# Interface mutations in a minibinder against a Spy/CpxP family chaperone

The starting design was a 66-residue minibinder that laid its second and third helices against a largely helical surface of its target, a Spy/CpxP family protein refolding chaperone from Acetobacteraceae.

Starting binder: MTKEEKVQMAVEKIKNNPEVLEEMKKDFEEFKEILGKSSEGVSFEKFMLQQMSFSYDFLPYLLDIL

Target: MRQSLLTVGLVLGLLGAPAARGATGNDPDWPCVQRLVPVLSAGSIWSGPALPADGSWRQEPKVAALVSAIAPRAVPDAEGVRAIEGFAAPLDAEARRRLLPMAVSGTLAETNRTRSGLIESIRGFARRQRGLAETVRQLSEQLDAMDPEAKGEAAARREELQQRLFFATKTFQDAERTMRYMCEAPVRLEARFGAYARAFQAALPEAP

Predicted complex (target, then binder):
């Protein structure tokens, strides 16, 4: 009995910490310390020719193939940069001026699509974690109200709630670790797009 | 797939991931120490199934990371 009450007390202390992780002011669904950057733009990263906004990259087979190869979440930064360099190497200056802005536009579009999905997953996870915190609180209150000397059905119910409190506490602890990893992914993809944009920029011919 | 089938799949994935499996074994020892007699009759396999069942709403996110 006393061991379960001590466990409940320790769990209550842990519940206070998640609230401090909301770094975006009044947005309870943004749990990350990192600032929320919902949509990347090319403006601060890309200084080449104007990017086409018309989706025309989808109609250029070599560009569409490159974007498909480098934009997926799992592609390592260096592998994607090597693919960009290999794409640009056989192109003459005229082809580079036309195709590289298309490739940047497509890569940015796909990176933003992927990041948007991750951001929504993080928000959904944060909502579920808040619900779990409430579950832990309710289990703790139910156990605190029960007679530790009870027998029969009441003792069996108390034991059931003790197990549920253990599992809820471990789930909450696992969720905190998982959140940390989830929060890193949008930032990594932002940094990766920066590396991609610099590689595309480096492949541009000099202005005549 | 039913909830039970997804939970069973998650347990099988844990069994095939040595680092996660070892962490689950440490959690099982803590469960036995904290609950004492209330943990009697709970095998390690049943413990994993119960933990994954309780974590069901988080499984899509946990499995993507692990």

Binder helix 2 covered target Gln163 and Phe166 and formed salt bridges with Lys170 and Arg177. Helix 3 ran from target Phe167 past Thr171 toward Phe125 and Tyr181. All structures and outcomes described here were predicted by a model, and none was measured experimentally. Each mutant was built on and compared with the best design so far, termed the template.

## The central face and the end of helix 3

The first mutant combined F31Y, Q51Y and Y61W. Binder Phe31 had rested on target Gln163, Phe166 and Phe167, while binder Gln51 had hydrogen-bonded to target Thr171 and the Phe167 backbone, and binder Tyr61 to target Arg128. The modelled interface improved, and this mutant became the template. Tyr31, Tyr51 and Trp61 hydrogen-bonded to target Gln163, Asp174 and Ser121, respectively. Rings bearing polar groups plausibly suited this mixed aromatic and polar surface, although no mutation could be credited alone.

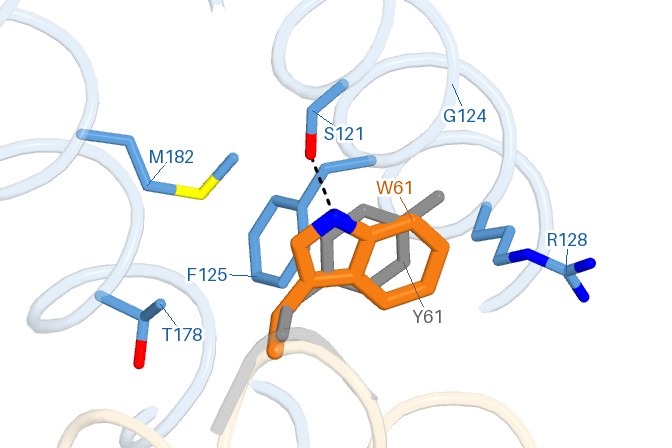
Y61W near target Ser121, Phe125, Arg128 and Met182, with the old side chain gray, the new one orange and target residues blue. In every panel, a dashed line is a polar contact in that particular model; the text follows the consensus of the predictions, so the two can differ.

E23D, E30F and I65F were tested next. Binder Glu23 and Glu30 had paired with target Arg177 and Lys170, respectively, and binder Ile65 had lain against target Thr178 and Tyr181. The calculation disfavored the combination. Phe30 touched target Leu5 and Phe166, and Phe65 added target Met182, but both salt bridges disappeared, as did the hydrogen bond from binder Trp61. The added nonpolar contact apparently failed to repay these losses.

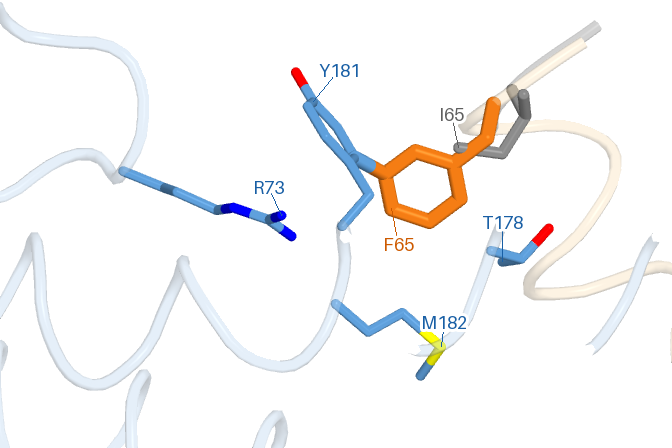
I65F beside target Thr178, Tyr181 and Met182.

F54N replaced a binder ring that contacted target Phe167 and Ala168. It was predicted to be neutral, and the template was retained. Asn54 still reached target Phe167, suggesting that the contact with Ala168 contributed little.

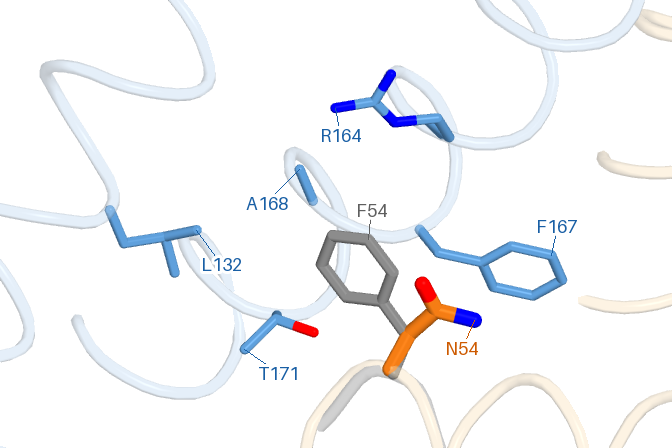
F54N with target Phe167, Ala168 and Thr171.

Binder Leu62, which leaned on target Asp174, was then enlarged by L62F. This mutation was predicted to be beneficial and was carried forward. Phe62 met target Phe125, Thr171, Asp174, Ala175 and Thr178, probably filling space that leucine had left open in this template.

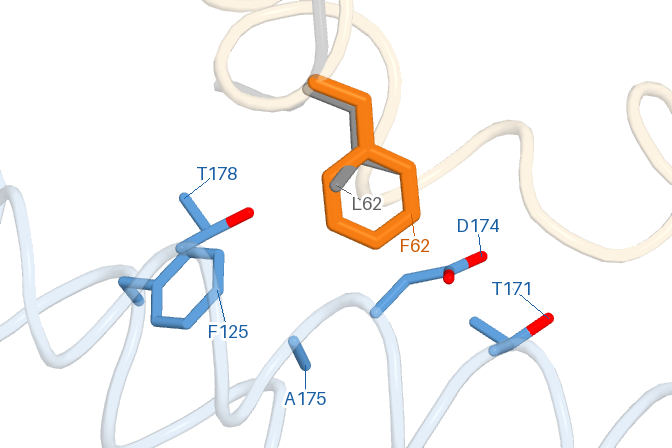
L62F among target Phe125, Thr171, Asp174, Ala175 and Thr178.

In F47S, serine replaced a binder ring seated against target Phe166 and Phe167. The modelled interface deteriorated sharply. Ser47 only grazed target Phe167, and binder Ser55 lost its hydrogen bond to target Thr171. A new salt bridge between binder Asp64 and target Arg73 did not compensate, implying that covering the paired phenylalanines was especially important.

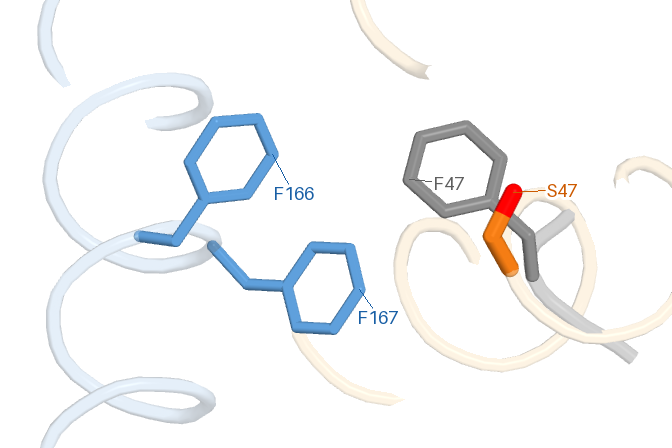
F47S opposite target Phe166 and Phe167.

## Helix 2 and the surface from target Glu159 to Tyr181

The next mutant carried E23D, L35F and D64E. In the template, binder Glu23 only brushed target Arg177, binder Leu35 touched target Gln162 and Gln163, and binder Asp64 had no stable partner. The calculation favored the set, and all three mutations were kept. Phe35 extended its packing to target Glu159 and Phe166, whereas Asp23 made no persistent contact and Glu64 scarcely reached target Arg73. The broader packing was a plausible cause, but its effect was not isolated.

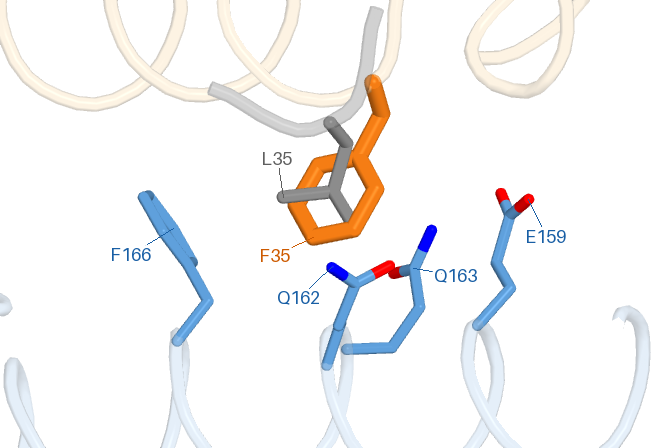
L35F alongside target Glu159, Gln162, Gln163 and Phe166.

M24K, Y51Q and S55A were introduced together. Binder Met24 had lacked a regular contact, Tyr51 had engaged target Phe167, Lys170 and Asp174, and binder Ser55 had hydrogen-bonded to target Thr171. The result was predicted to be deleterious. Lys24 formed a salt bridge with target Asp174, but Gln51 retained only Phe167, and the hydrogen bonds at binder positions 51 and 55 were gone. These losses, with reduced contact by binder Phe58 and Trp61, probably outweighed the new ion pair.

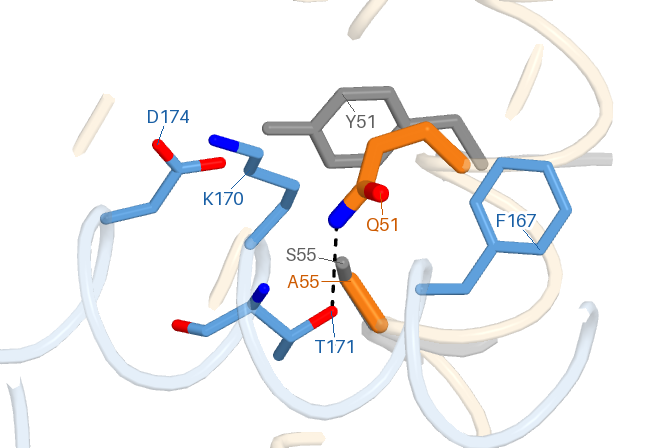
Y51Q and S55A facing target Phe167, Lys170, Thr171 and Asp174.

Another mutant joined D27Y, Q50M and Y51F. Binder Asp27 had formed a salt bridge with target Lys170, while binder Gln50 and Tyr51 had both touched target Phe167, the tyrosine also bonding to Asp174. This combination was disfavored by the calculation. Met50 and Phe51 stayed on target Phe167, and Tyr27 took over hydrogen bonding to Asp174. Loss of the Tyr51 hydroxyl, the salt bridge or some packing by binder Phe62 may have contributed, but their effects could not be separated.

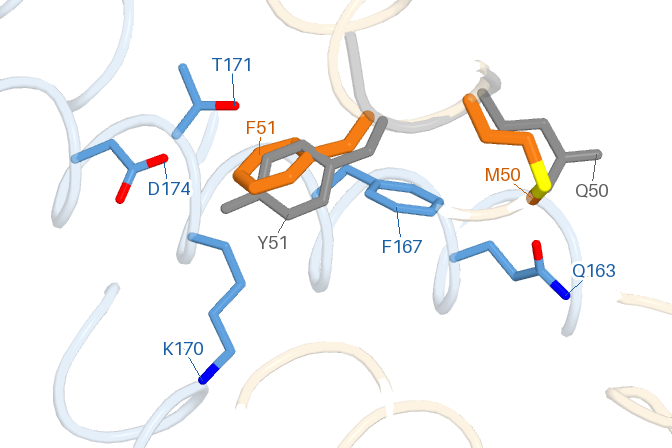
Y51F and Q50M near target Gln163, Phe167, Lys170 and Asp174.

M24K was then paired with I65T, altering the unengaged binder Met24 and the isoleucine that lay on target Thr178 and Tyr181. The pair was predicted to be advantageous and entered the template. Lys24 again bridged to target Asp174, despite the nearby positive charge of Arg177, and Thr65 kept the isoleucine's partners. Binder Trp61 exchanged packing on target Arg128 for Arg73, Leu118 and Ser121, while binder Phe62 left target Phe125 and Thr171. The gain may have reflected the salt bridge, now formed with binder Tyr51 intact, or the rearranged contacts of helix 3.

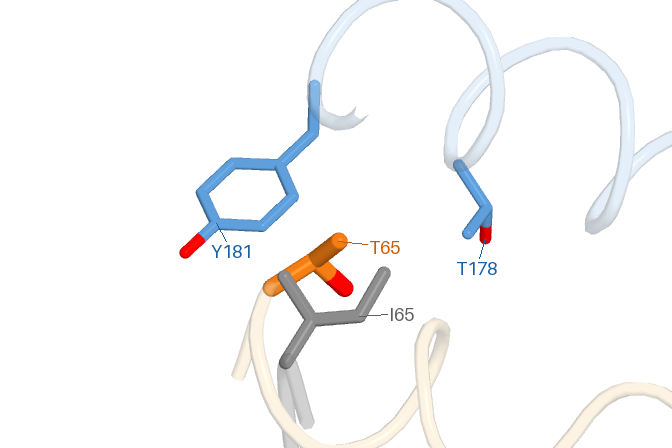
I65T against target Thr178 and Tyr181.

## The patches around target Phe166 and Asp174

F35H altered the binder ring spanning target Glu159, Gln162, Gln163 and Phe166. The calculation showed no clear preference, so phenylalanine remained. His35 kept target Gln163 and Phe166, and binder Ser38 picked up packing against target Glu159, perhaps offsetting the smaller ring.

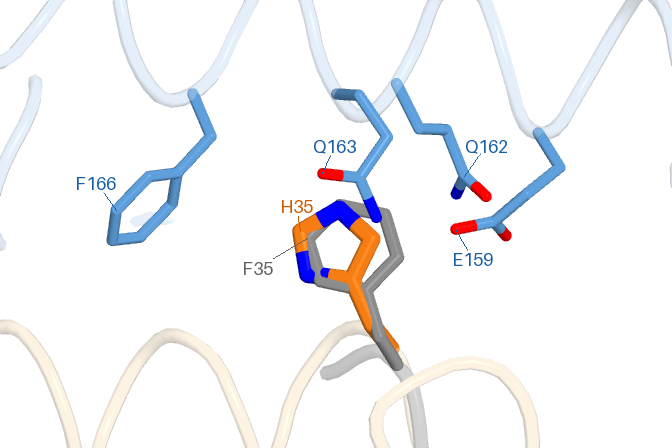
F35H with target Glu159, Gln162, Gln163 and Phe166.

F35M changed the same site, together with F62Q at a binder ring that by now rested only on target Asp174. The pair was predicted to be tolerated but was not adopted. Met35 preserved contact with target Glu159, Gln162 and Gln163, while Gln62 lightly touched target Asp174 and Thr178. Binder Phe62 may have become less important once its contacts had narrowed.

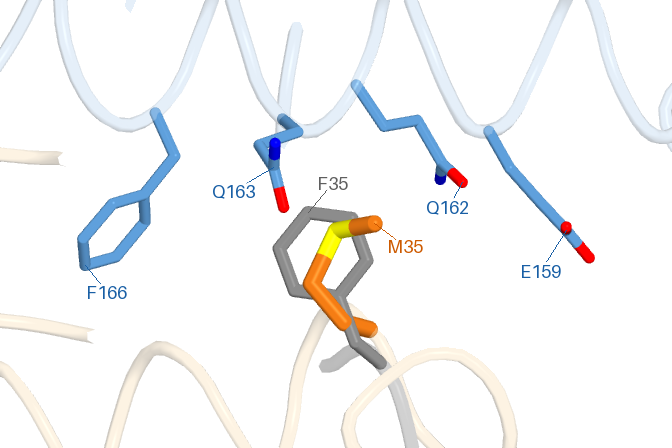
F35M beside target Glu159, Gln162, Gln163 and Phe166.

K6I and F62E changed binder Lys6, a helix 1 residue without a lasting target contact, and the same ring beside target Asp174. This mutant was predicted to be severely damaging. Ile6 remained unengaged, Glu62 only skimmed target Asp174 and Thr178, and binder Trp61 and Glu64 lost interactions with target Tyr181. Because glutamine had been tolerated, repulsion between Glu62 and target Asp174 was a likely cause, although an effect of K6I could not be excluded.

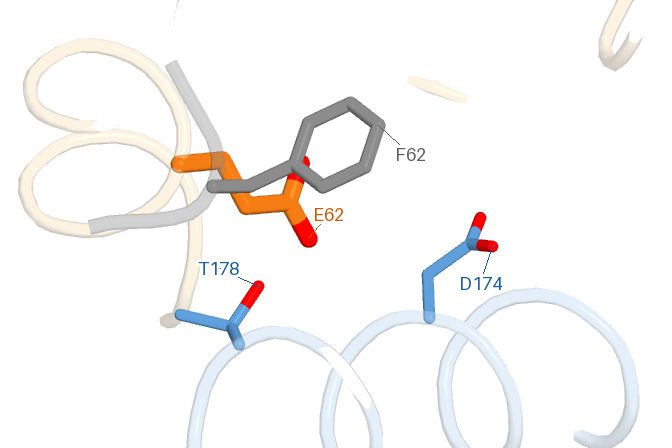
F62E next to target Asp174 and Thr178.

I34Y enlarged a binder side chain lying against target Leu6 and Phe166. The modelled interface deteriorated. Tyr34 gave up both nonpolar partners to pack against and hydrogen-bond with target Gln162, apparently a poor exchange, and contacts also shifted along binder helix 3.

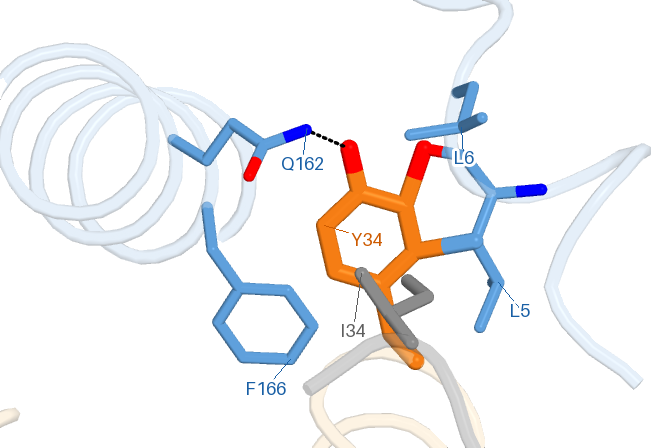
I34Y near target Leu5, Leu6, Gln162 and Phe166.

F35Y added a hydroxyl to the binder ring covering target Glu159, Gln162, Gln163 and Phe166. The predicted effect was neutral, leaving the template unchanged. Tyr35 packed only against target Gln162, but a hydrogen bond to that residue's backbone may have balanced the lost contact.

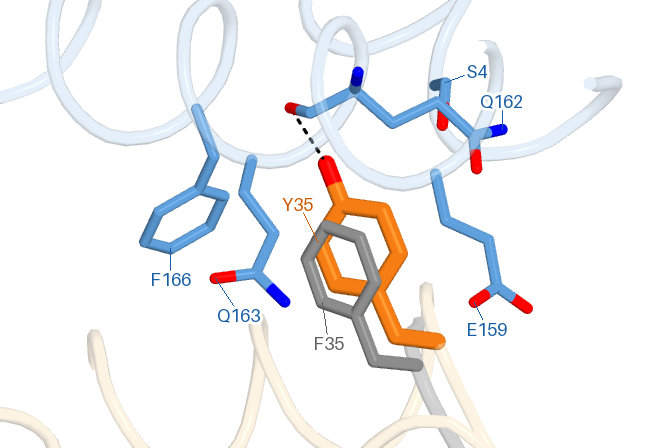
F35Y among target Ser4, Glu159, Gln162, Gln163 and Phe166.

D27A removed a binder carboxylate paired with target Lys170. The modelled interface neither improved nor deteriorated appreciably, and Asp27 was retained. Ala27 still touched the lysine, and the salt bridge may have been dispensable because binder Glu30 also paired with it.

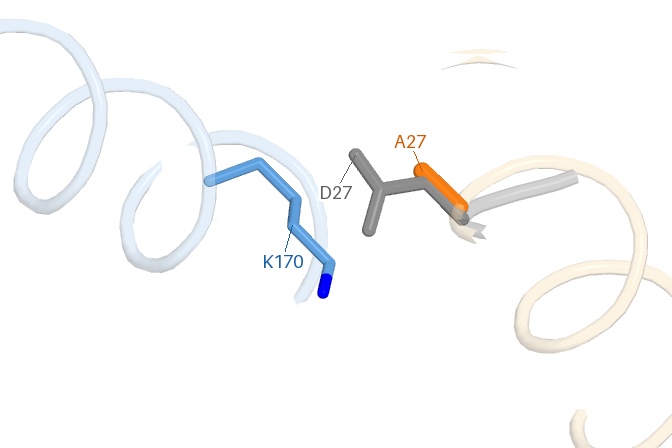
D27A opposite target Lys170.

## The complete interface

The best design carried E23D, M24K, F31Y, L35F, Q51Y, Y61W, L62F, D64E and I65T. The calculation strongly favored it over the starting design, and its interface was predicted with confidence.

Final binder: MTKEEKVQMAVEKIKNNPEVLEDKKKDFEEYKEIFGKSSEGVSFEKFMLQYMSFSYDFLPWFLETL

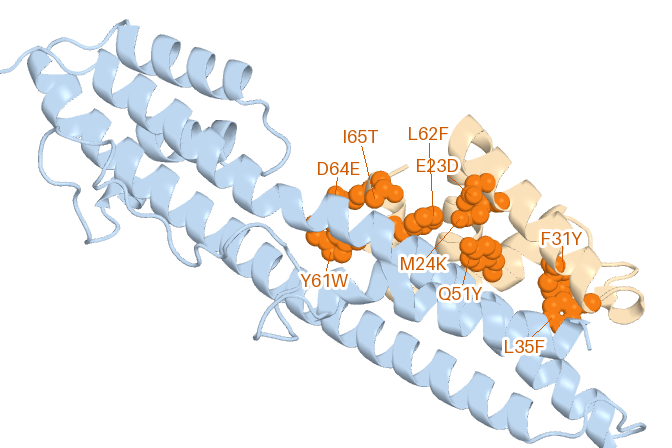
The final complex, with the target pale blue, the binder pale orange and side chains differing from the start shown as orange spheres.

Overall, the predictions favored nonpolar cover for target Phe166 and Phe167, most clearly from binder Phe47, with aliphatic Ile34 alongside. Binder Tyr31, Tyr51 and Trp61, aromatics able to hydrogen-bond, were favored as a group. Binder Phe58 packed broadly between target Phe125 and Ala175 but was never varied. Around target Asp174, the preferred design supplied a hydrogen bond from binder Tyr51, a positive charge at position 24 and an uncharged residue at position 62.

Binder position 35 accepted several rings or methionine, and positions 27 and 54 tolerated smaller residues. The predictions argued against a small polar residue at position 47 and tyrosine at position 34. On the evidence of combined mutations, they also disfavored replacing binder Tyr51 or placing a negative charge at position 62.